The target is UPF0235 protein GYA16_09815, from a Spirochaetota bacterium.

Target sequence: MEECIITVKVIPKSSKNSAQLENGVLRIHLNAPPVDGKANKALVELLAEIVHVPKSSIEIVRGEKGRNKQIKIKGLNESIFMKRLEQYTNK

Starting binder sequence: SNFNFELMSLKDMERFGRQIVNQLASLVGDDPELEKDLDEIMELIGQLVAKVKAEGNTKEARKEAQKEFRKIERKRRRLIRKKRRQQ

Predicted complex (target, then binder):
């Protein structure tokens, strides 16, 4: 079964939900408030949209309460993840 | 580890940087002091990648990239030692 683990830095209170590779770091900007659960839900929803997998395939495995979160995504490898992220950022 | 940046492509450097960040994120968990250290390392990786993109393969650029990488490795080892002391 394919899966990948990525680390993202979450920046809450942004004007919109977006993902960017900034200075070699995957940054996730979220409009959601920084309250427990809401930002994490928005993160999972955004990633599912970007990489075209069900939300149930995405799990925060480390850093649930922190700015730097480790995410496991089932159903794709890192190469495919990066391709889909690039397609998203190029639009 | 003994990486030679003169032989690595930019894509390989980005992949290696992500691997370092993933390793350290697993160690940091929700610890706010260690998370600050991870933030510093992530910033340095970003600066290294950006500098390599901008400066290319000159001899001076490769020497500076290697120096910055060794700084990142020292900070990574320091973070790992801090984590071990907490255990």
């Amino acid at each position: 079964m394919e899966e990948c683990i990525i680390t993202v830095k979450v920046i809450p209170k942004s004007s919109k939900n977006s993902a960017q590779l900034e200075n070699g770091v995957l940054r996730i900007h979220l409009n959601a408030p920084p309250v427990d659960g809401k930002a994490n839900k928005a993160l999972v929803e955004l990633l599912a949209e970007i990489v075209h997998v069900p939300k149930s395939s995405i799990e925060i495995v480390r850093g649930e309460k922190g700015r730097n979160k480790q995410i496991k995504i089932k159903g794709l490898n890192e190469s495919i993840f990066m391709k889909r992220l690039e397609q998203y950022t190029n639009k | 580890s003994n990486f030679n940046f003169e032989l690595m492509s930019l894509k390989d450097m980005e992949r290696f940087g992500r691997q370092i960040v993933n390793q350290l994120a697993s160690l940091v968990g929700d610890d706010p002091e260690l998370e600050k250290d991870l933030d510093e390392i992530m910033e340095l990786i970003g600066q290294l990648v950006a500098k390599v993109k901008a400066e290319g393969n000159t001899k001076e650029a490769r020497k500076e990239a290697q120096k910055e990488f060794r700084k990142i490795e020292r900070k990574r080892r320091r973070l790992i030692r801090k984590k071990r002391r907490q255990q």

All structures here are computed rather than measured, so read every effect on binding as a prediction.

## Design 1: G29D and V49N

Together, G29D in a binder loop and V49N in its second helix are expected to enhance affinity. G29 only grazes target R62 and G63, whereas D29 forms a salt bridge with R62. V49 has no lasting target contact, but the amide of N49 hydrogen-bonds to the backbone of target N23. Nearby, binder E14 and R18 settle against target N23 and G24, while binder S26 loses a hydrogen bond to target Q70. This comparison cannot divide the credit between the mutations. Both are kept in the template, the best design so far.

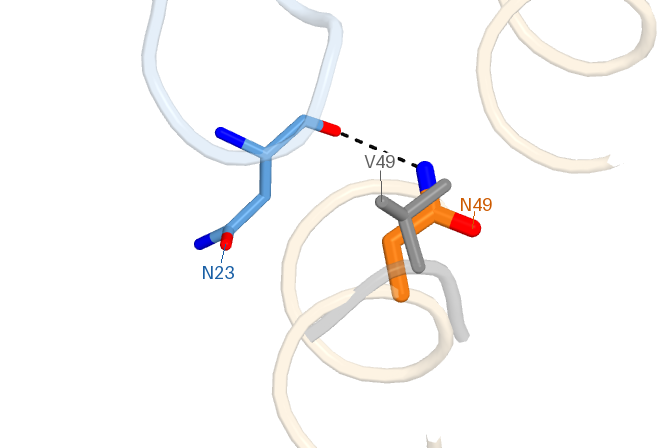
V49N beside target N23, with the old side chain in gray, the new one in orange and target residues in blue. Dashes in these pictures mark polar contacts in a single prediction; the text goes by what most predictions agree on, which may be fewer bonds.

## Design 2: E35T

E35T, in the binder's second helix, is expected to hurt. E35 lies against target G66 and hydrogen-bonds to the backbone of R67 and N68, while T35 only brushes N68. Threonine is short, branched and uncharged, probably a poor substitute for a carboxylate that accepts hydrogen bonds. The template keeps E35.

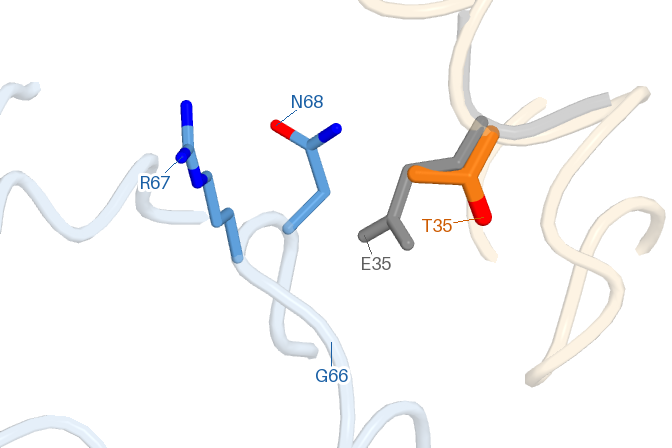
E35T with target G66, R67 and N68.

## Design 3: V21T and N49W

Combining V21T in the first helix with N49W in the second is predicted to diminish binding sharply. In the template, V21 rests against target T7 and N49 hydrogen-bonds to the target N23 backbone. The mutant cannot be placed reliably on the target, leaving no new contacts to read. Threonine makes a nonpolar contact more polar, and tryptophan replaces a small amide with a bulky ring. Either could be responsible, and neither is kept.

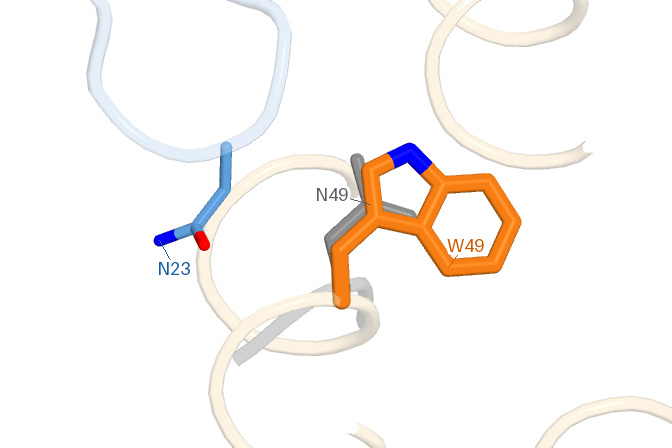
N49W next to target N23.

## Design 4: E14N

A large drop in affinity is expected from E14N, in the first helix. E14 leans on the target loop at N23 and G24, and with asparagine there the model finds no trustworthy binding arrangement. The side chain loses both length and charge, though the modest contacts of E14 do not explain so large an effect. E14 stays.

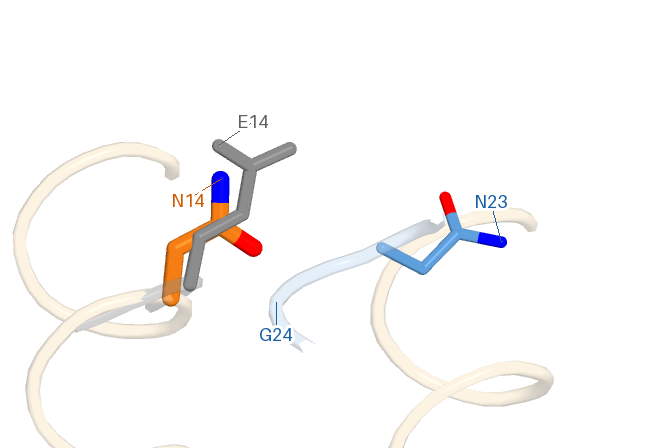
E14N near target N23 and G24.

## Design 5: E14K and E35A

The pair E14K and E35A is expected to hurt badly. Lysine reverses the charge beside target N23 and G24, and alanine removes the group that hydrogen-bonds to the backbone of target R67 and N68. The modeled complex is too uncertain to show what replaces these contacts. Both positions have already proved sensitive on their own, so neither mutation can take sole blame. The template is unchanged.

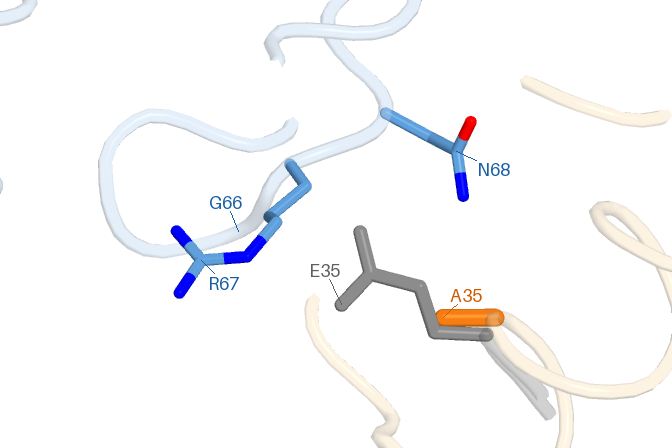
E35A beside target G66, R67 and N68.

## Design 6: E35D

Shortening the acid with E35D is predicted to boost binding. D35 gives up the glutamate's contacts with target G66 and the neighboring backbone, and instead sits against target N68 and hydrogen-bonds to it. Elsewhere, binder D29 and D30 gain hydrogen bonds to the backbone of target G63 and E64, and binder N22 meets target I6. Aspartate retains the carboxylate that threonine lacks, and the benefit may come partly from how the neighboring loop settles. D35 joins the template.

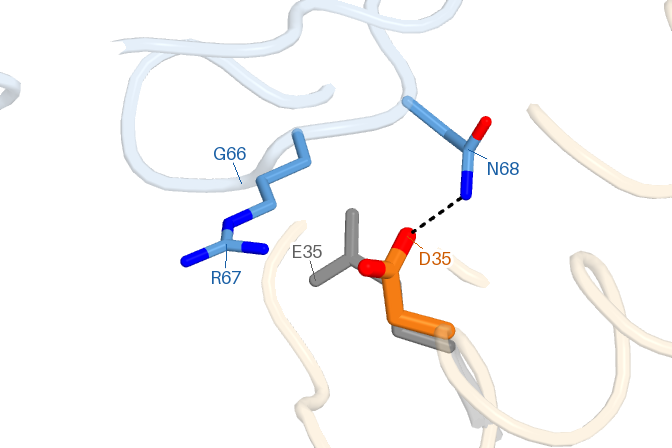
E35D with target G66, R67 and N68.

## Design 7: N22G

N22G, in the first helix, is expected to reduce affinity. N22 hydrogen-bonds to the backbone of target I5 and T7 and to the T7 side chain, and it touches I6. Glycine retains only the bond from its own backbone to target Q70. Binder D35 gains salt bridges with target K9 and R67, but binder A25, D29 and D30 lose contacts. An amide can both donate and accept hydrogen bonds, which likely suits this exposed strand. The template keeps N22.

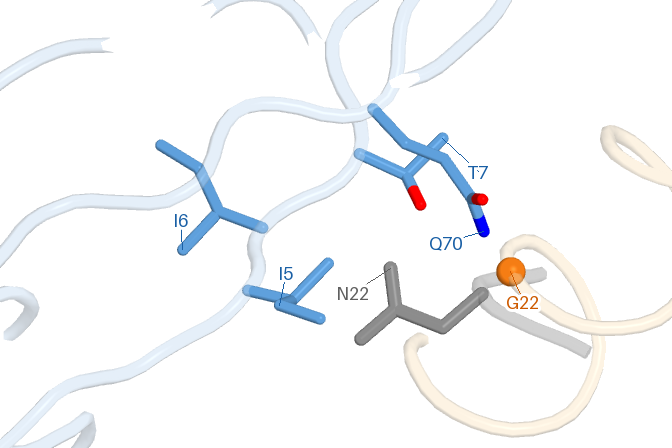
N22G against target I5, I6, T7 and Q70.

## Design 8: D29G

Reverting the loop position with D29G is predicted to leave binding about the same. In this template, D29 lies against target R62 and hydrogen-bonds to the G63 backbone. Glycine hardly reaches either, and binder D30 also loses its contact with target K65. These interactions evidently add little here, which hints that V49N matters more in design 1, although the background has since changed. D29 is retained.

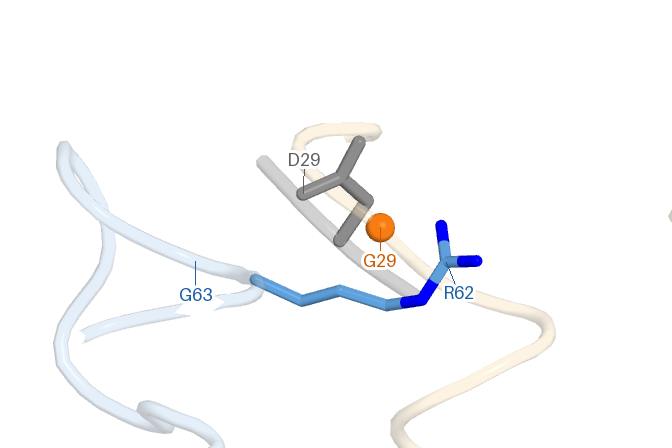
D29G near target R62 and G63.

## Design 9: G46V

G46V, in the second helix, is expected to help. G46 makes only glancing contact with target N23, while valine nestles against the strand residues E22 and V25. It probably fills an empty space, placing nonpolar surface against V25 and the carbon portion of E22. Replacing a flexible glycine may also steady the helix. V46 enters the template.

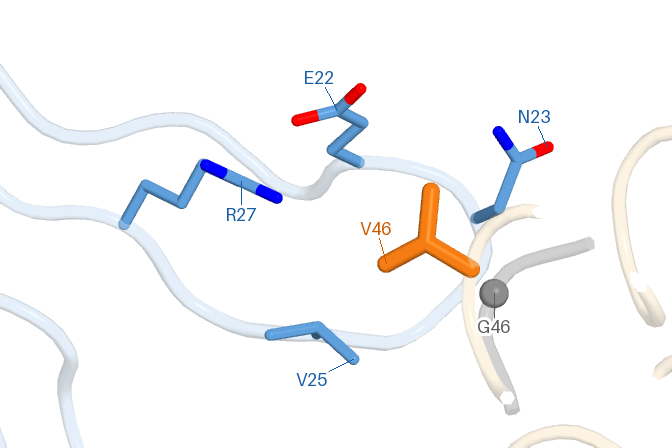
G46V among target E22, N23, V25 and R27.

## Design 10: A25P

With A25P in the first helix, affinity is expected to be greatly reduced. A25 fits against target T7 and Q70, but the proline variant yields no dependable placement on the target. Proline lacks the backbone NH needed for helical hydrogen bonding, so it may distort the segment that also carries binder N22 and S26. Alanine stays.

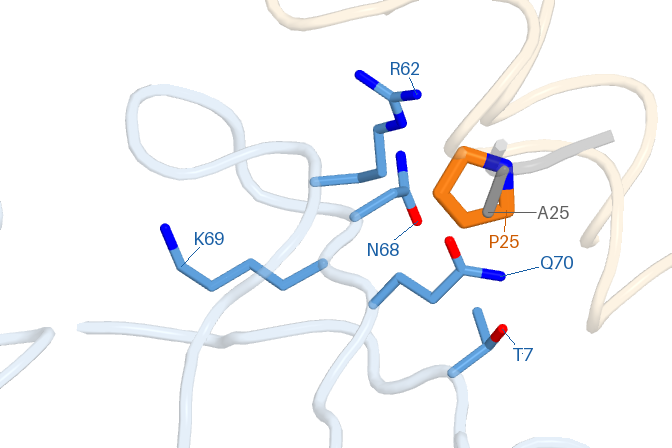
A25P with target T7, R62, N68, K69 and Q70.

## Design 11: D29Q and D39H

D29Q in the loop and D39H in the second helix are together predicted to diminish binding strongly. Q29 loses the hydrogen bond to target G63 and scarcely meets R62. D39 forms a salt bridge with target K9 and a hydrogen bond with N68, whereas H39 touches and hydrogen-bonds to K9 alone. Binder A25, S26 and D30 also lose contacts, though S26 regains its bond to target Q70. Since position 29 tolerates glycine, the lost charge at 39 is the likelier cause, but this pair does not isolate it. Neither is adopted.

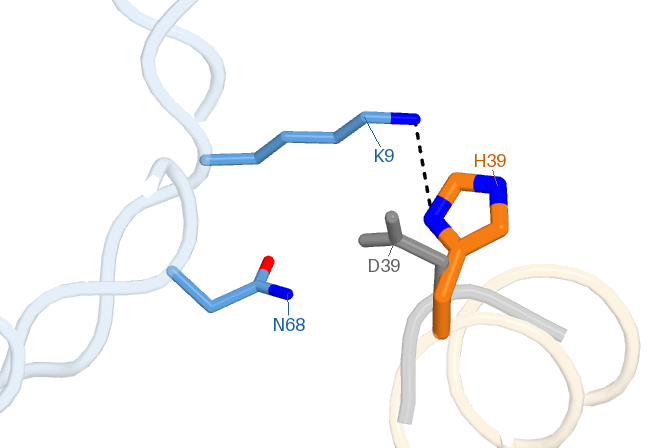
D39H beside target K9 and N68.

## Design 12: R18Y

R18Y, in the first helix, is expected to hurt considerably. R18 forms a salt bridge with target E78, hydrogen-bonds to the G24 backbone and lies along G24 and M82. Y18 touches target L21, L26 and M82 and makes hydrogen bonds involving the T7 and G24 backbones, but the salt bridge is gone. Binder D29 and D30 also lose their bonds to target G63 and E64. The ring's new contacts apparently cannot replace a long, flexible, positive side chain. The template keeps R18.

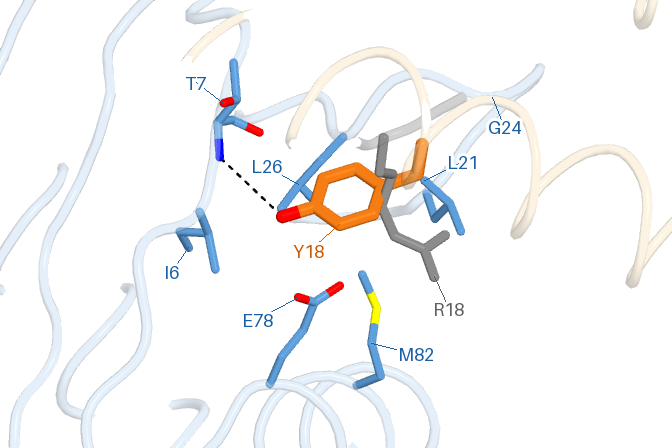
R18Y among target T7, L21, G24, L26, E78 and M82.

## Design 13: D39M

On its own, D39M is expected to reduce affinity substantially. Methionine lies against target R67 and N68, but offers neither the aspartate's salt bridge to K9 nor its hydrogen bond to N68. Together with the histidine variant, this suggests that the basic, polar patch needs a negative partner and that simply touching it is not enough. D39 stays.

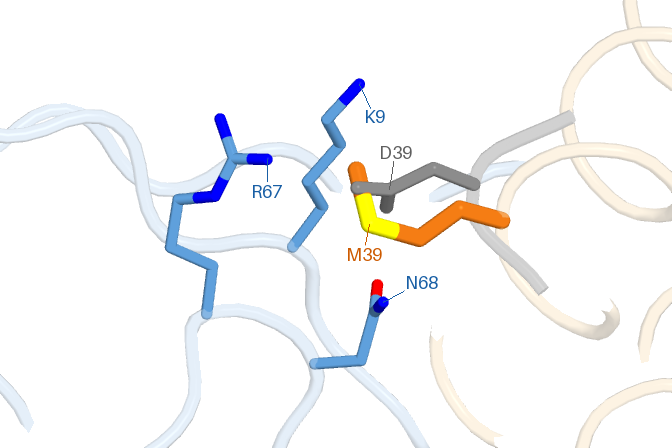
D39M with target K9, R67 and N68.

## Design 14: D12E and L48A

No appreciable change in binding is predicted for D12E in the first helix combined with L48A in the second. Neither position has a persistent target contact before or after mutation, which fits the neutral result. The template remains as it is.

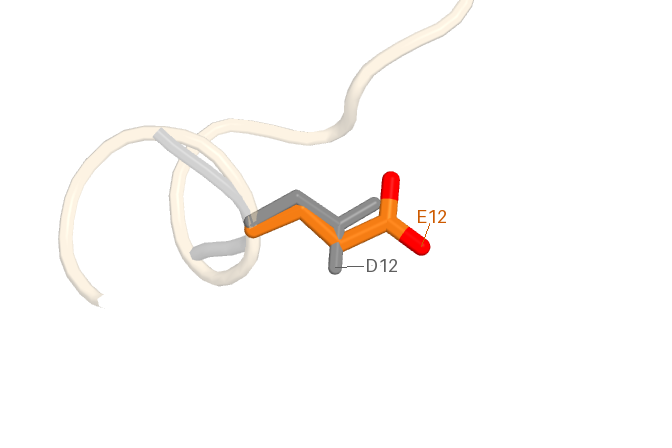
D12E, with no target residue close enough to be drawn.

## Design 15: D35E

Restoring glutamate with D35E is expected to neither help nor hurt. D35 contacts only target N68, whereas E35 also reaches G66 and R67, adding backbone hydrogen bonds and a salt bridge with R67. Binder D39 pairs with R67 as well, yet these additions bring no predicted gain. The advantage of aspartate in design 6 does not reappear now that V46 is present, and the contacts do not say why. D35 is kept.

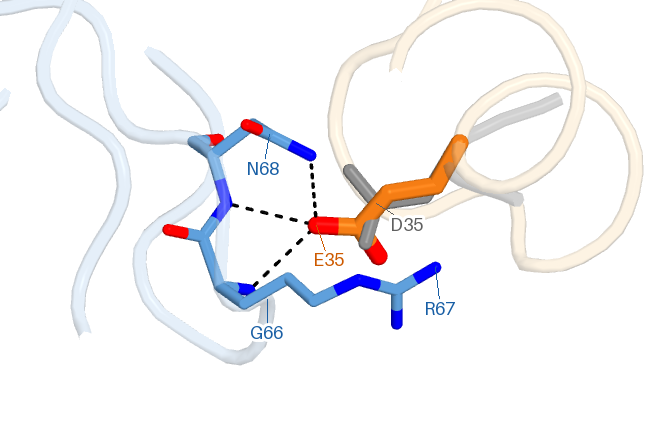
D35E beside target G66, R67 and N68.

## Design 16: E14Y

E14Y is predicted to diminish binding severely. Where glutamate rests on target N23 and G24, tyrosine leaves N23 and reaches L21 and M82 while still touching G24. Farther away, the backbone of binder S26 loses its hydrogen bond to target R62. Asparagine, lysine and tyrosine all remove the negative charge, so that charge may matter, although E14 shows no salt bridge to confirm it. The template keeps E14.

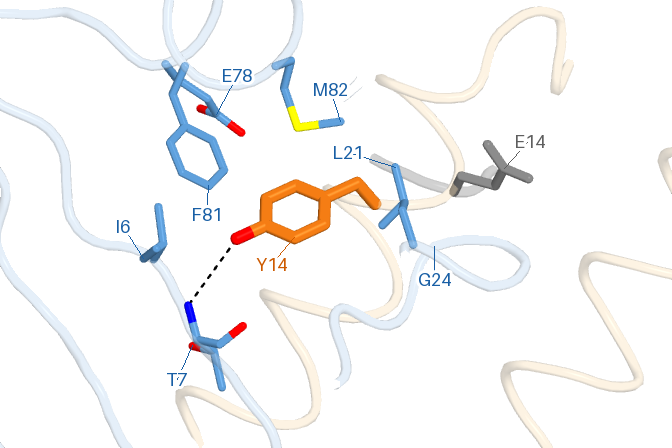
E14Y among target L21, G24, E78, F81 and M82.

## Design 17: D35P and L38T

Making D35P and L38T together in the second helix is expected to hurt greatly. P35 loses the aspartate's hold on target N68, while T38 touches that residue as leucine does. The binder shifts on the target, gaining contacts through its A25, P32 and L34 but losing those of A25 with target T7 and of D29 and D30 with target G63. Losing the acid, adding a helical proline and shrinking the leucine could each contribute. Neither mutation is kept.

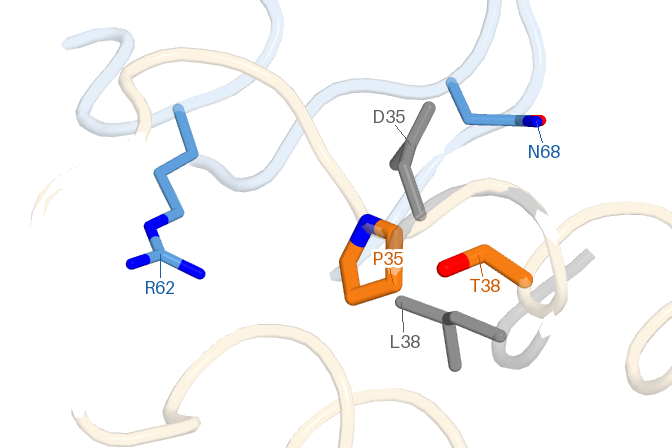
D35P and L38T near target R62 and N68, with the old binder laid onto the new pose.

## What the target wants from a binder

The best overall is design 9, carrying G29D, E35D, G46V and V49N. Its interface is modeled with confidence, and it is expected to bind much better than the starting design.

Final binder sequence: SNFNFELMSLKDMERFGRQIVNQLASLVDDDPELDKDLDEIMELIVQLNAKVKAEGNTKEARKEAQKEFRKIERKRRRLIRKKRRQQ

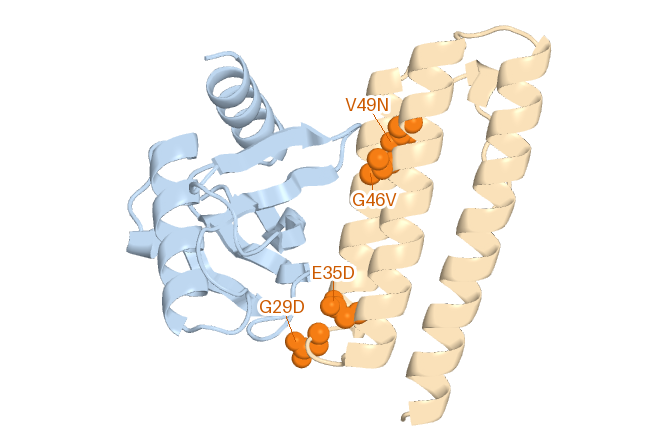
The whole final complex, with the target in pale blue, the binder in pale orange and side chains that differ from the start as orange spheres.

On the binder's first helix, the predictions favor glutamate at 14 beside target N23 and G24, arginine at 18 to pair with target E78, and an amide at 22 to hydrogen-bond with the target strand at I5 and T7. Small, helix-compatible alanine suits position 25.

On the second helix, they favor acids facing the target's K9, R67 and N68: aspartate at 39, and either aspartate or glutamate at 35. Valine at 46 supplies a compact nonpolar contact with target E22 and V25. Asparagine at 49 appears to suit the target N23 backbone, though it is never changed alone. The same limit applies to binder V21 and L38, and the salt bridges from binder K11 and E43 to target E86 and R27 are untested. Binder position 29 accepts glycine or aspartate, and 12 and 48 tolerate the changes tried.

The predictions argue against removing the charges at binder positions 14, 18, 35 and 39, stripping the side chain from 22, or putting proline in the contacting helices. Larger aromatic or nonpolar replacements at 14, 18 and 39 find new contacts, yet each is predicted to bind far less well than the charged residue it replaces.